Scientist: The target is a metal-dependent transcriptional regulator from a Candidatus Bathyarchaeota archaeon.

Target sequence: MDVETGVTRREGRYLMFMYRRGIEEGRRITTTLLARSFQVNPATVTGILRRLAEKELIEYTRYYGAELTEKGVAEARRLLRKHRILEVLFVNFLGYDAERACEEASKIDYYCSMDLINSICRAYGHPRTCPCNKEIFRDPTCIGGEDGANGDFSDHL

Starting minibinder sequence: DDDDDEEEREEAAEFMARLIAAIQSFLDRRRDSSGDERMRELGRAIARELSRLLRENGGYRVVRRRDGFIVERDGSRLRYFFRPRRQ

Folding the sequences together gives this model.
């Protein structure tokens, strides 16, 4: 899915956190949890949640906290694909353990183009899980490599 | 606005530069190895894209040296070098 949402890096970190803790782990996402996890005061969290809600990426209520919308889920999965493919690269190429791979991937995942991420994905045979045993979400445009070295879109330039 | 912290951009740039250096060291160590061509090609592609990101998104200048490179912006200087150990 192609989403040009204008999501900032900080907003993206909140979306990824909500996916990991809310969807993957089943935890309720509250302002208190976010403030503690990101080590910011609650006013900062409230401001970020308002911007995300204005972008239709989350719904926020006092009872349920922050929940990702369908659009928010799609964006979180896109960002987590970048993050988790970088973890695969760092473990297998640089020899990092899973914890260090996660730390270093967080520094650059936002800035990486999906084209770069897909090149890495193809080179490693379209891995289904990251070193932390979480799902690597598919990108429909990421084809080839797994079926042969010269897929339809290999090095044509 | 608050999400465009210059410190975060600098941290990302520092890691990108270290990653380029690690990739170049890998390529130098594996120059004579057969069987690693797929990984060498990937390494070159990643290094090219990271170098482009440093210049285009961070405004950093990448200057080659005999055994490494310098990444700099407005008086801020980071020095990186290849580790061309062959053993």

Colleague: Every structure and outcome here is computed, with none measured by experiment.

Scientist: The binder's E8, in its first helix, forms salt bridges with the target's R9 and R13. How's binding affected by E8D?

Colleague: It isn't, really, in the prediction. The shorter aspartate still pairs with the target's R9, though no longer with R13, which suggests that the R13 bridge is dispensable. E8 stays.

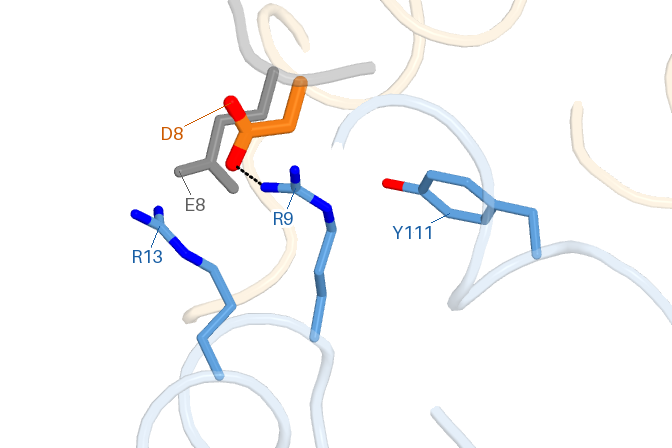
E8D beside the target's R9, R13 and Y111, with the old side chain gray, the new one orange and target residues blue. Each close-up shows one of several predicted models, with close polar atoms joined by dashes; only those that persist from model to model count as bonds in the text.

Scientist: The binder's A12, in the same helix, rests against the target's Y111. Tighter or looser binding after A12Y?

Colleague: Predicted to be far looser. No reliable bound arrangement emerges, so there are no new contacts to inspect. Tyrosine's ring probably needs much more room than alanine's methyl group has here.

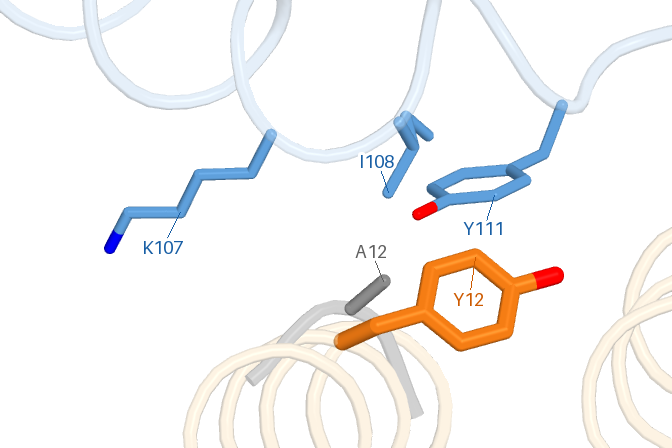
A12Y with the target's K107, I108 and Y111.

Scientist: Further along, the binder's A22 just grazes the target's L94. What happens to binding when the binder carries A22L?

Colleague: Predicted binding deteriorates sharply, and the binder can't be placed with confidence. A light contact may look like an invitation to add hydrophobic bulk, but the gap may be too small for leucine.

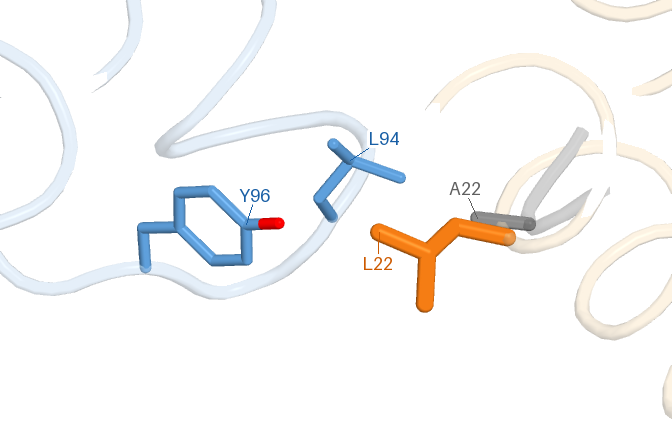
A22L with the target's L94 and Y96.

Scientist: The binder's F15, also in the first helix, packs against the target's F90, E104, K107 and I108. Will F15A let it engage the target more strongly?

Colleague: Yes, more strongly, by the prediction. A15 touches only K107, but the binder's R18 gains a salt bridge to the target's E104, although it also nears the like-charged R100. The binder's A22 now packs against the target's L94. Perhaps the ring was keeping the helix from settling into place. F15A becomes the best design so far, and the next candidates build on it.

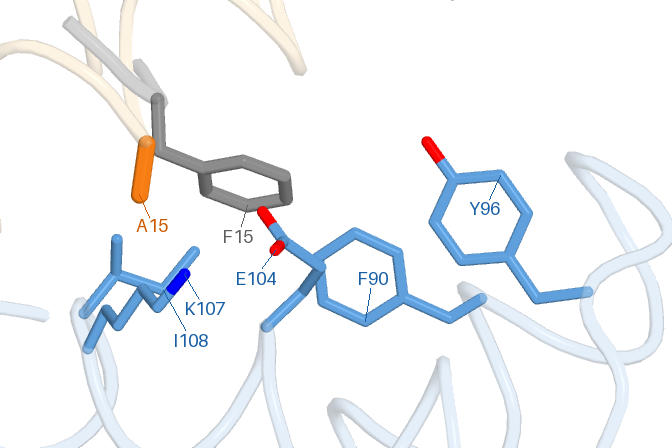
F15A among the target's F90, Y96, E104, K107 and I108.

Scientist: In the second helix, the binder's E49 lies against the target's L116. Does E49S push affinity up or down?

Colleague: Down, as modelled. Serine still touches L116, but the binder's L42 loses its packing against the target's I120. Glutamate's longer side chain may help seat this helix, so it stays.

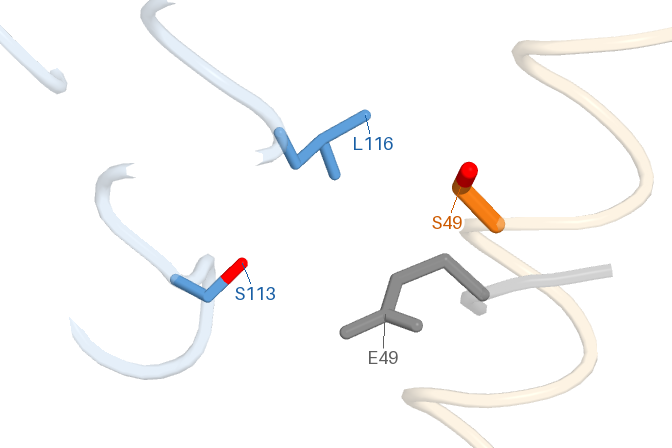
E49S with the target's S113 and L116.

Scientist: The binder's R38, early in that helix, has no stable target contact at this stage. Compare R38K with the best design so far: which binds more tightly?

Colleague: Neither; the predictions look equivalent. Lysine brushes the target's E146, and the binder's D4 loses a salt bridge to the target's R10. Swapping one long, positive side chain for another seems to matter little here, and R38 is retained.

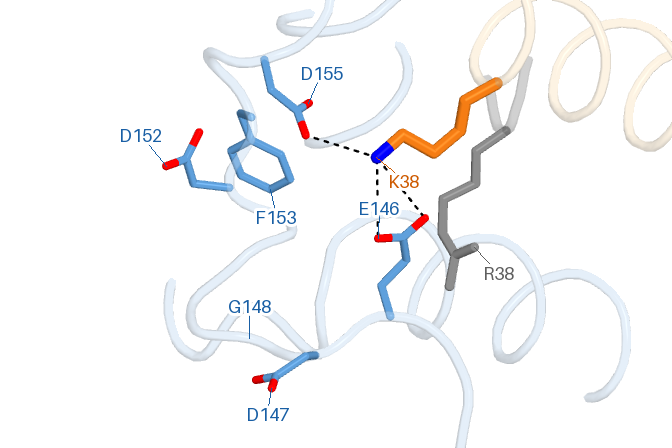
R38K near the target's E146, D152, F153 and D155.

Scientist: Back to the binder's A22, now packed against the target's L94. How's binding affected by A22I?

Colleague: Negatively, in the prediction. Isoleucine only skims the target's L94 and Y96. Elsewhere, the binder's M39 reaches the target's F153, its E49 hydrogen-bonds to the target's S113, and its R18 moves away from the target's R100, but these changes don't compensate. Taken with leucine, this suggests that position 22 suits a small side chain.

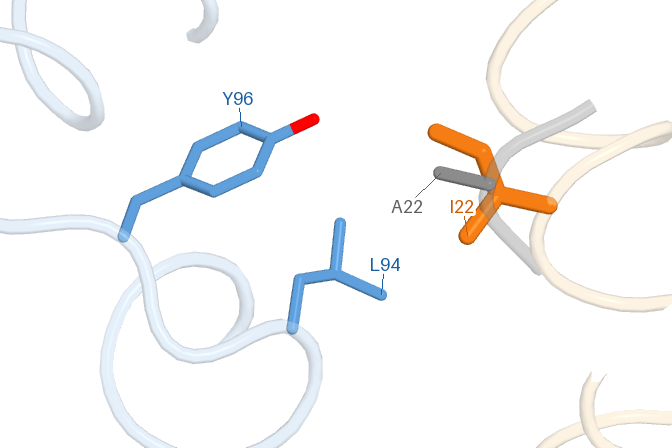
A22I with the target's L94 and Y96.

Scientist: Next door, the binder's I23 packs against the target's F93. Tighter or looser after I23L?

Colleague: Looser, as computed. Leucine still meets F93, and the binder's R38 even gains a hydrogen bond to the backbone of the target's A123. The contacts don't explain the decline, though isoleucine's branching may fit the ring better.

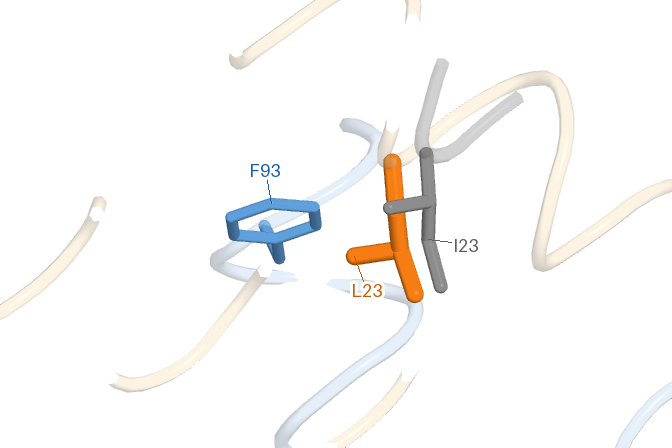
I23L with the target's F93.

Scientist: The binder's A12 still rests on the target's Y111. What happens to binding with A12G?

Colleague: Predicted binding deteriorates. Glycine makes only glancing contact with the target's K107 and Y111, and the binder's L42 loses the target's I120. Removing the methyl group probably costs both packing and helix stability, since glycine makes the backbone more flexible. Alanine stays.

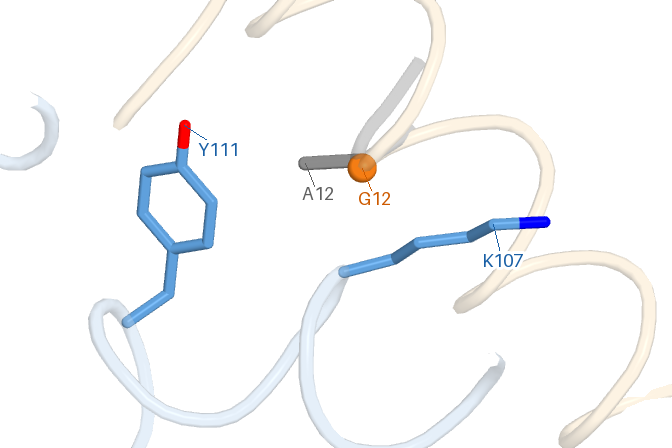
A12G with the target's K107 and Y111.

Scientist: The binder's L53, in the second helix, also packs against the target's Y111. Will L53D let it engage the target more strongly?

Colleague: Yes, the prediction is for stronger binding. Aspartate sits against the target's loop residues C112 and S113, hydrogen-bonding to both the backbone and side chain of S113. An exposed loop offers polar groups that a carboxylate can use and leucine cannot, which may explain the gain.

The binder also shifts, bringing its F26 and M39 onto the target's F153, and its E49 near the like-charged D115 of the target. The binder's D4, M16 and R18 part from the target's R10, Y111 and R100, respectively. F15A/L53D is now the best design so far.

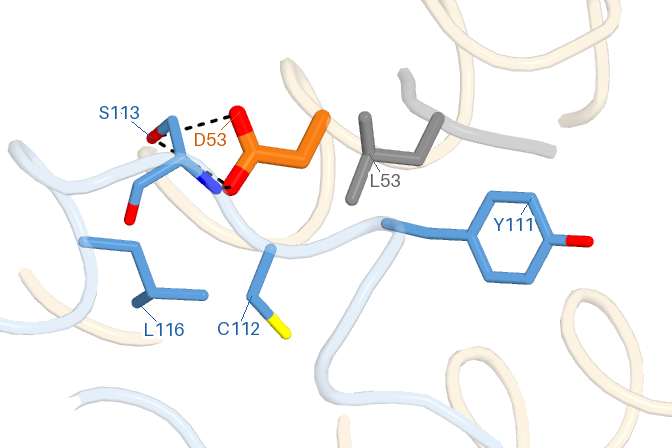
L53D with the target's Y111, C112, S113 and L116.

Scientist: The binder's V63, in its first strand, makes no lasting contact with the target. Does V63I push affinity up or down?

Colleague: Far down, in the prediction. Isoleucine has no steady target contact either, yet the binder repositions. It gains packing against the target's Y111, C112 and F93, while its F26 and M39 leave the target's F153 and its I46 leaves the target's I120. The extra carbon might disturb the binder's own packing, but the cause is unclear.

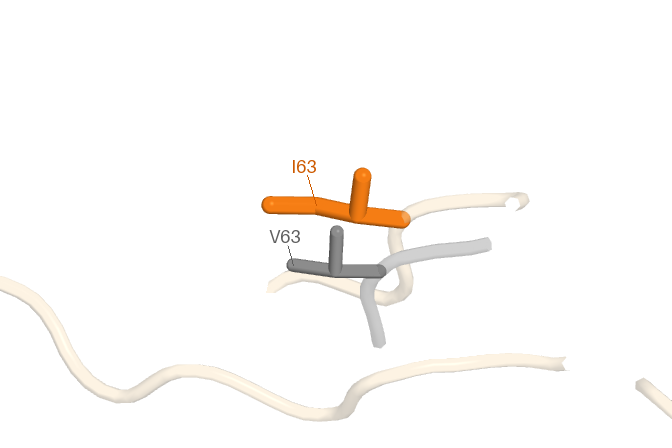
V63I, with no target residue close enough to be drawn.

Scientist: The binder's E41, in the second helix, likewise lacks a steady partner on the target. Which binds more tightly, E41R or the best design so far?

Colleague: The best design so far is predicted to. Arginine finds no stable partner, and the binder moves much as it does with V63I, gaining contacts at the target's Y111 and F93 while giving up those at F153 and I120. Why the charge reversal causes this isn't evident.

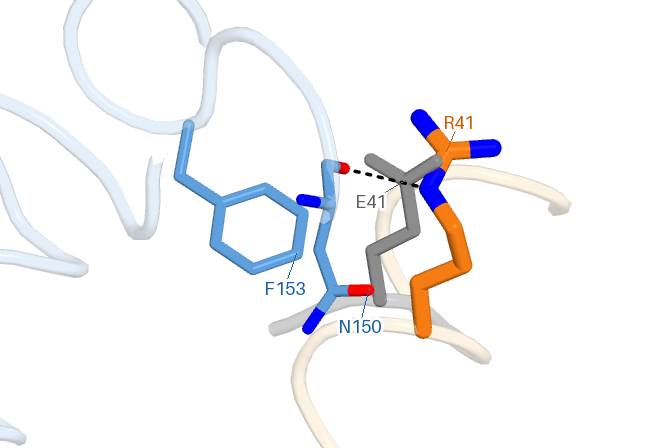
E41R near the target's N150 and F153, with the old binder overlaid on the new pose.

Scientist: Late in the first helix, the binder's R30 lies against the target's H156 and hydrogen-bonds to it. How's binding affected by R30L?

Colleague: Very negatively, as modelled, with no trustworthy placement of the binder. Leucine is shorter and its side chain cannot hydrogen-bond, so it probably gives up a hold on the target's tail.

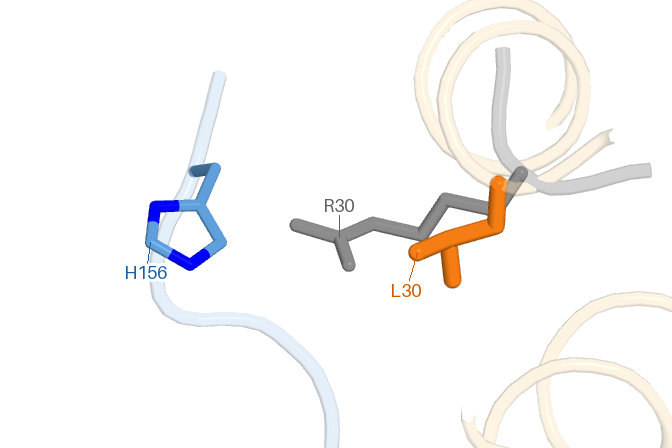
R30L near the target's H156, with the variant overlaid on the earlier design's pose.

Scientist: The binder's E49 still touches the target's L116 and now sits near its D115, another negative charge. Tighter or looser after E49F?

Colleague: Much looser, by the prediction, and the complex doesn't settle into a convincing arrangement. Phenylalanine removes the like charge, but a rigid ring may fit poorly at this partly polar spot. Since serine also falls short, glutamate's combination of reach and flexibility may be what counts.

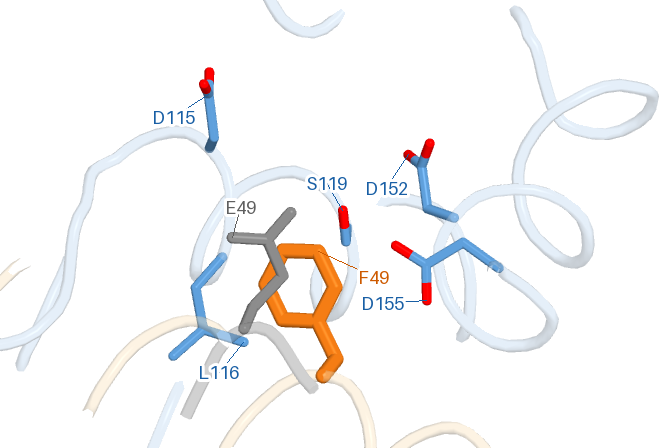
E49F with the target's D115, L116, S119, D152 and D155.

Scientist: A turn along the helix, the binder's R52 forms a salt bridge with the target's D115. What happens to binding with R52Y?

Colleague: It is predicted to deteriorate greatly. Tyrosine makes no stable target contact, and the binder shifts, gaining packing at the target's Y111, F93 and Y124 but losing F153 from its F26 and M39. Its E49 also leaves the target's D115. The arginine probably secures this helix and may offset the repulsion between those two acids.

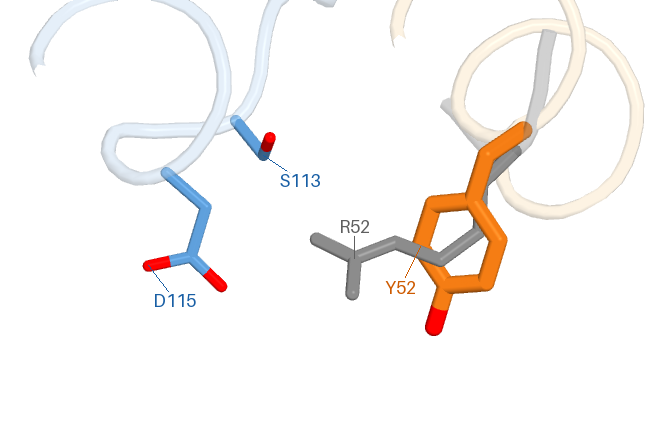
R52Y with the target's S113 and D115.

Scientist: The binder's A12 remains against the target's Y111. Will A12V let it engage the target more strongly?

Colleague: No, far less strongly, according to the prediction, which yields no dependable bound structure. Even valine seems too bulky, and its branching is less suited to a helix. Given tyrosine and glycine too, the space appears to fit just a methyl group.

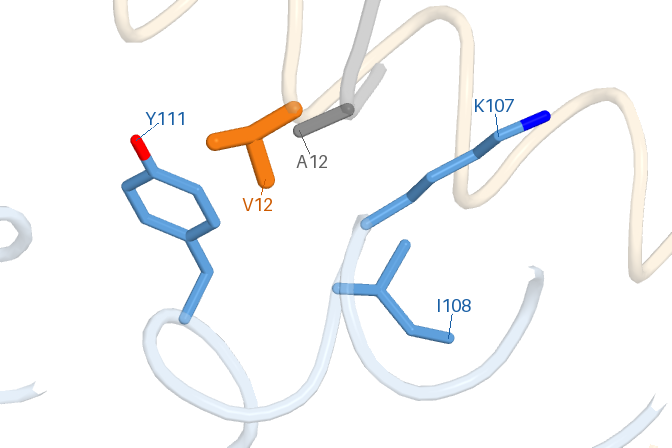
A12V with the target's K107, I108 and Y111.

Scientist: Which design comes out best overall?

Colleague: F15A/L53D. It is predicted to bind far better than the starting design, and its interface is modelled with confidence.

Final sequence: DDDDDEEEREEAAEAMARLIAAIQSFLDRRRDSSGDERMRELGRAIARELSRDLRENGGYRVVRRRDGFIVERDGSRLRYFFRPRRQ

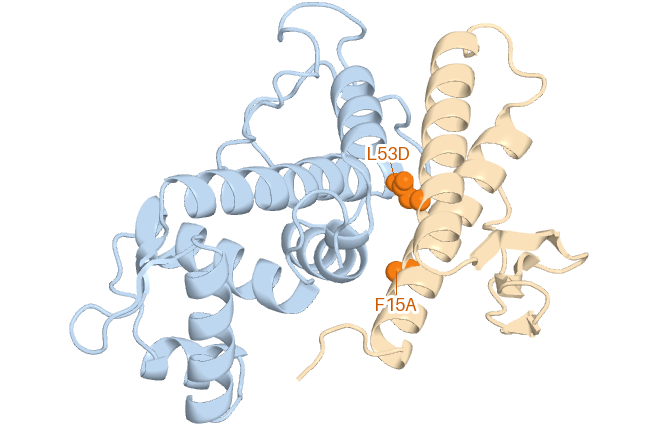
The whole final complex, with the target pale blue, the binder pale orange and the substituted side chains as orange spheres.

Scientist: So what does this target want from a binder?

Colleague: The predictions favor two helices with a hydrophobic middle and polar contacts around it. The binder's M16, L19, I23 and F26 cover the target's L89, F90, F93, L94 and I108. Its F26, M39, L42, I46 and L50 cover the target's L116, I120, A123 and F153. Of these binder positions, only 23 is tested directly, and it prefers isoleucine to leucine. Alanine is favored at binder positions 12, 15 and 22.

For polar contacts, they favor the binder's D53 at the target's S113, its R52 at the target's D115, and its R30 at the target's H156. Glutamate is preferred at binder position 49 despite the nearby like charge, while position 8 accepts either acid opposite the target's R9.

They argue against bulk at the alanine positions, glycine at 12, and trading those two arginines or E49 for uncharged residues. They also favor keeping the binder's E41 and V63, because substitutions without any steady target contact can still move the whole binder and lower its predicted affinity.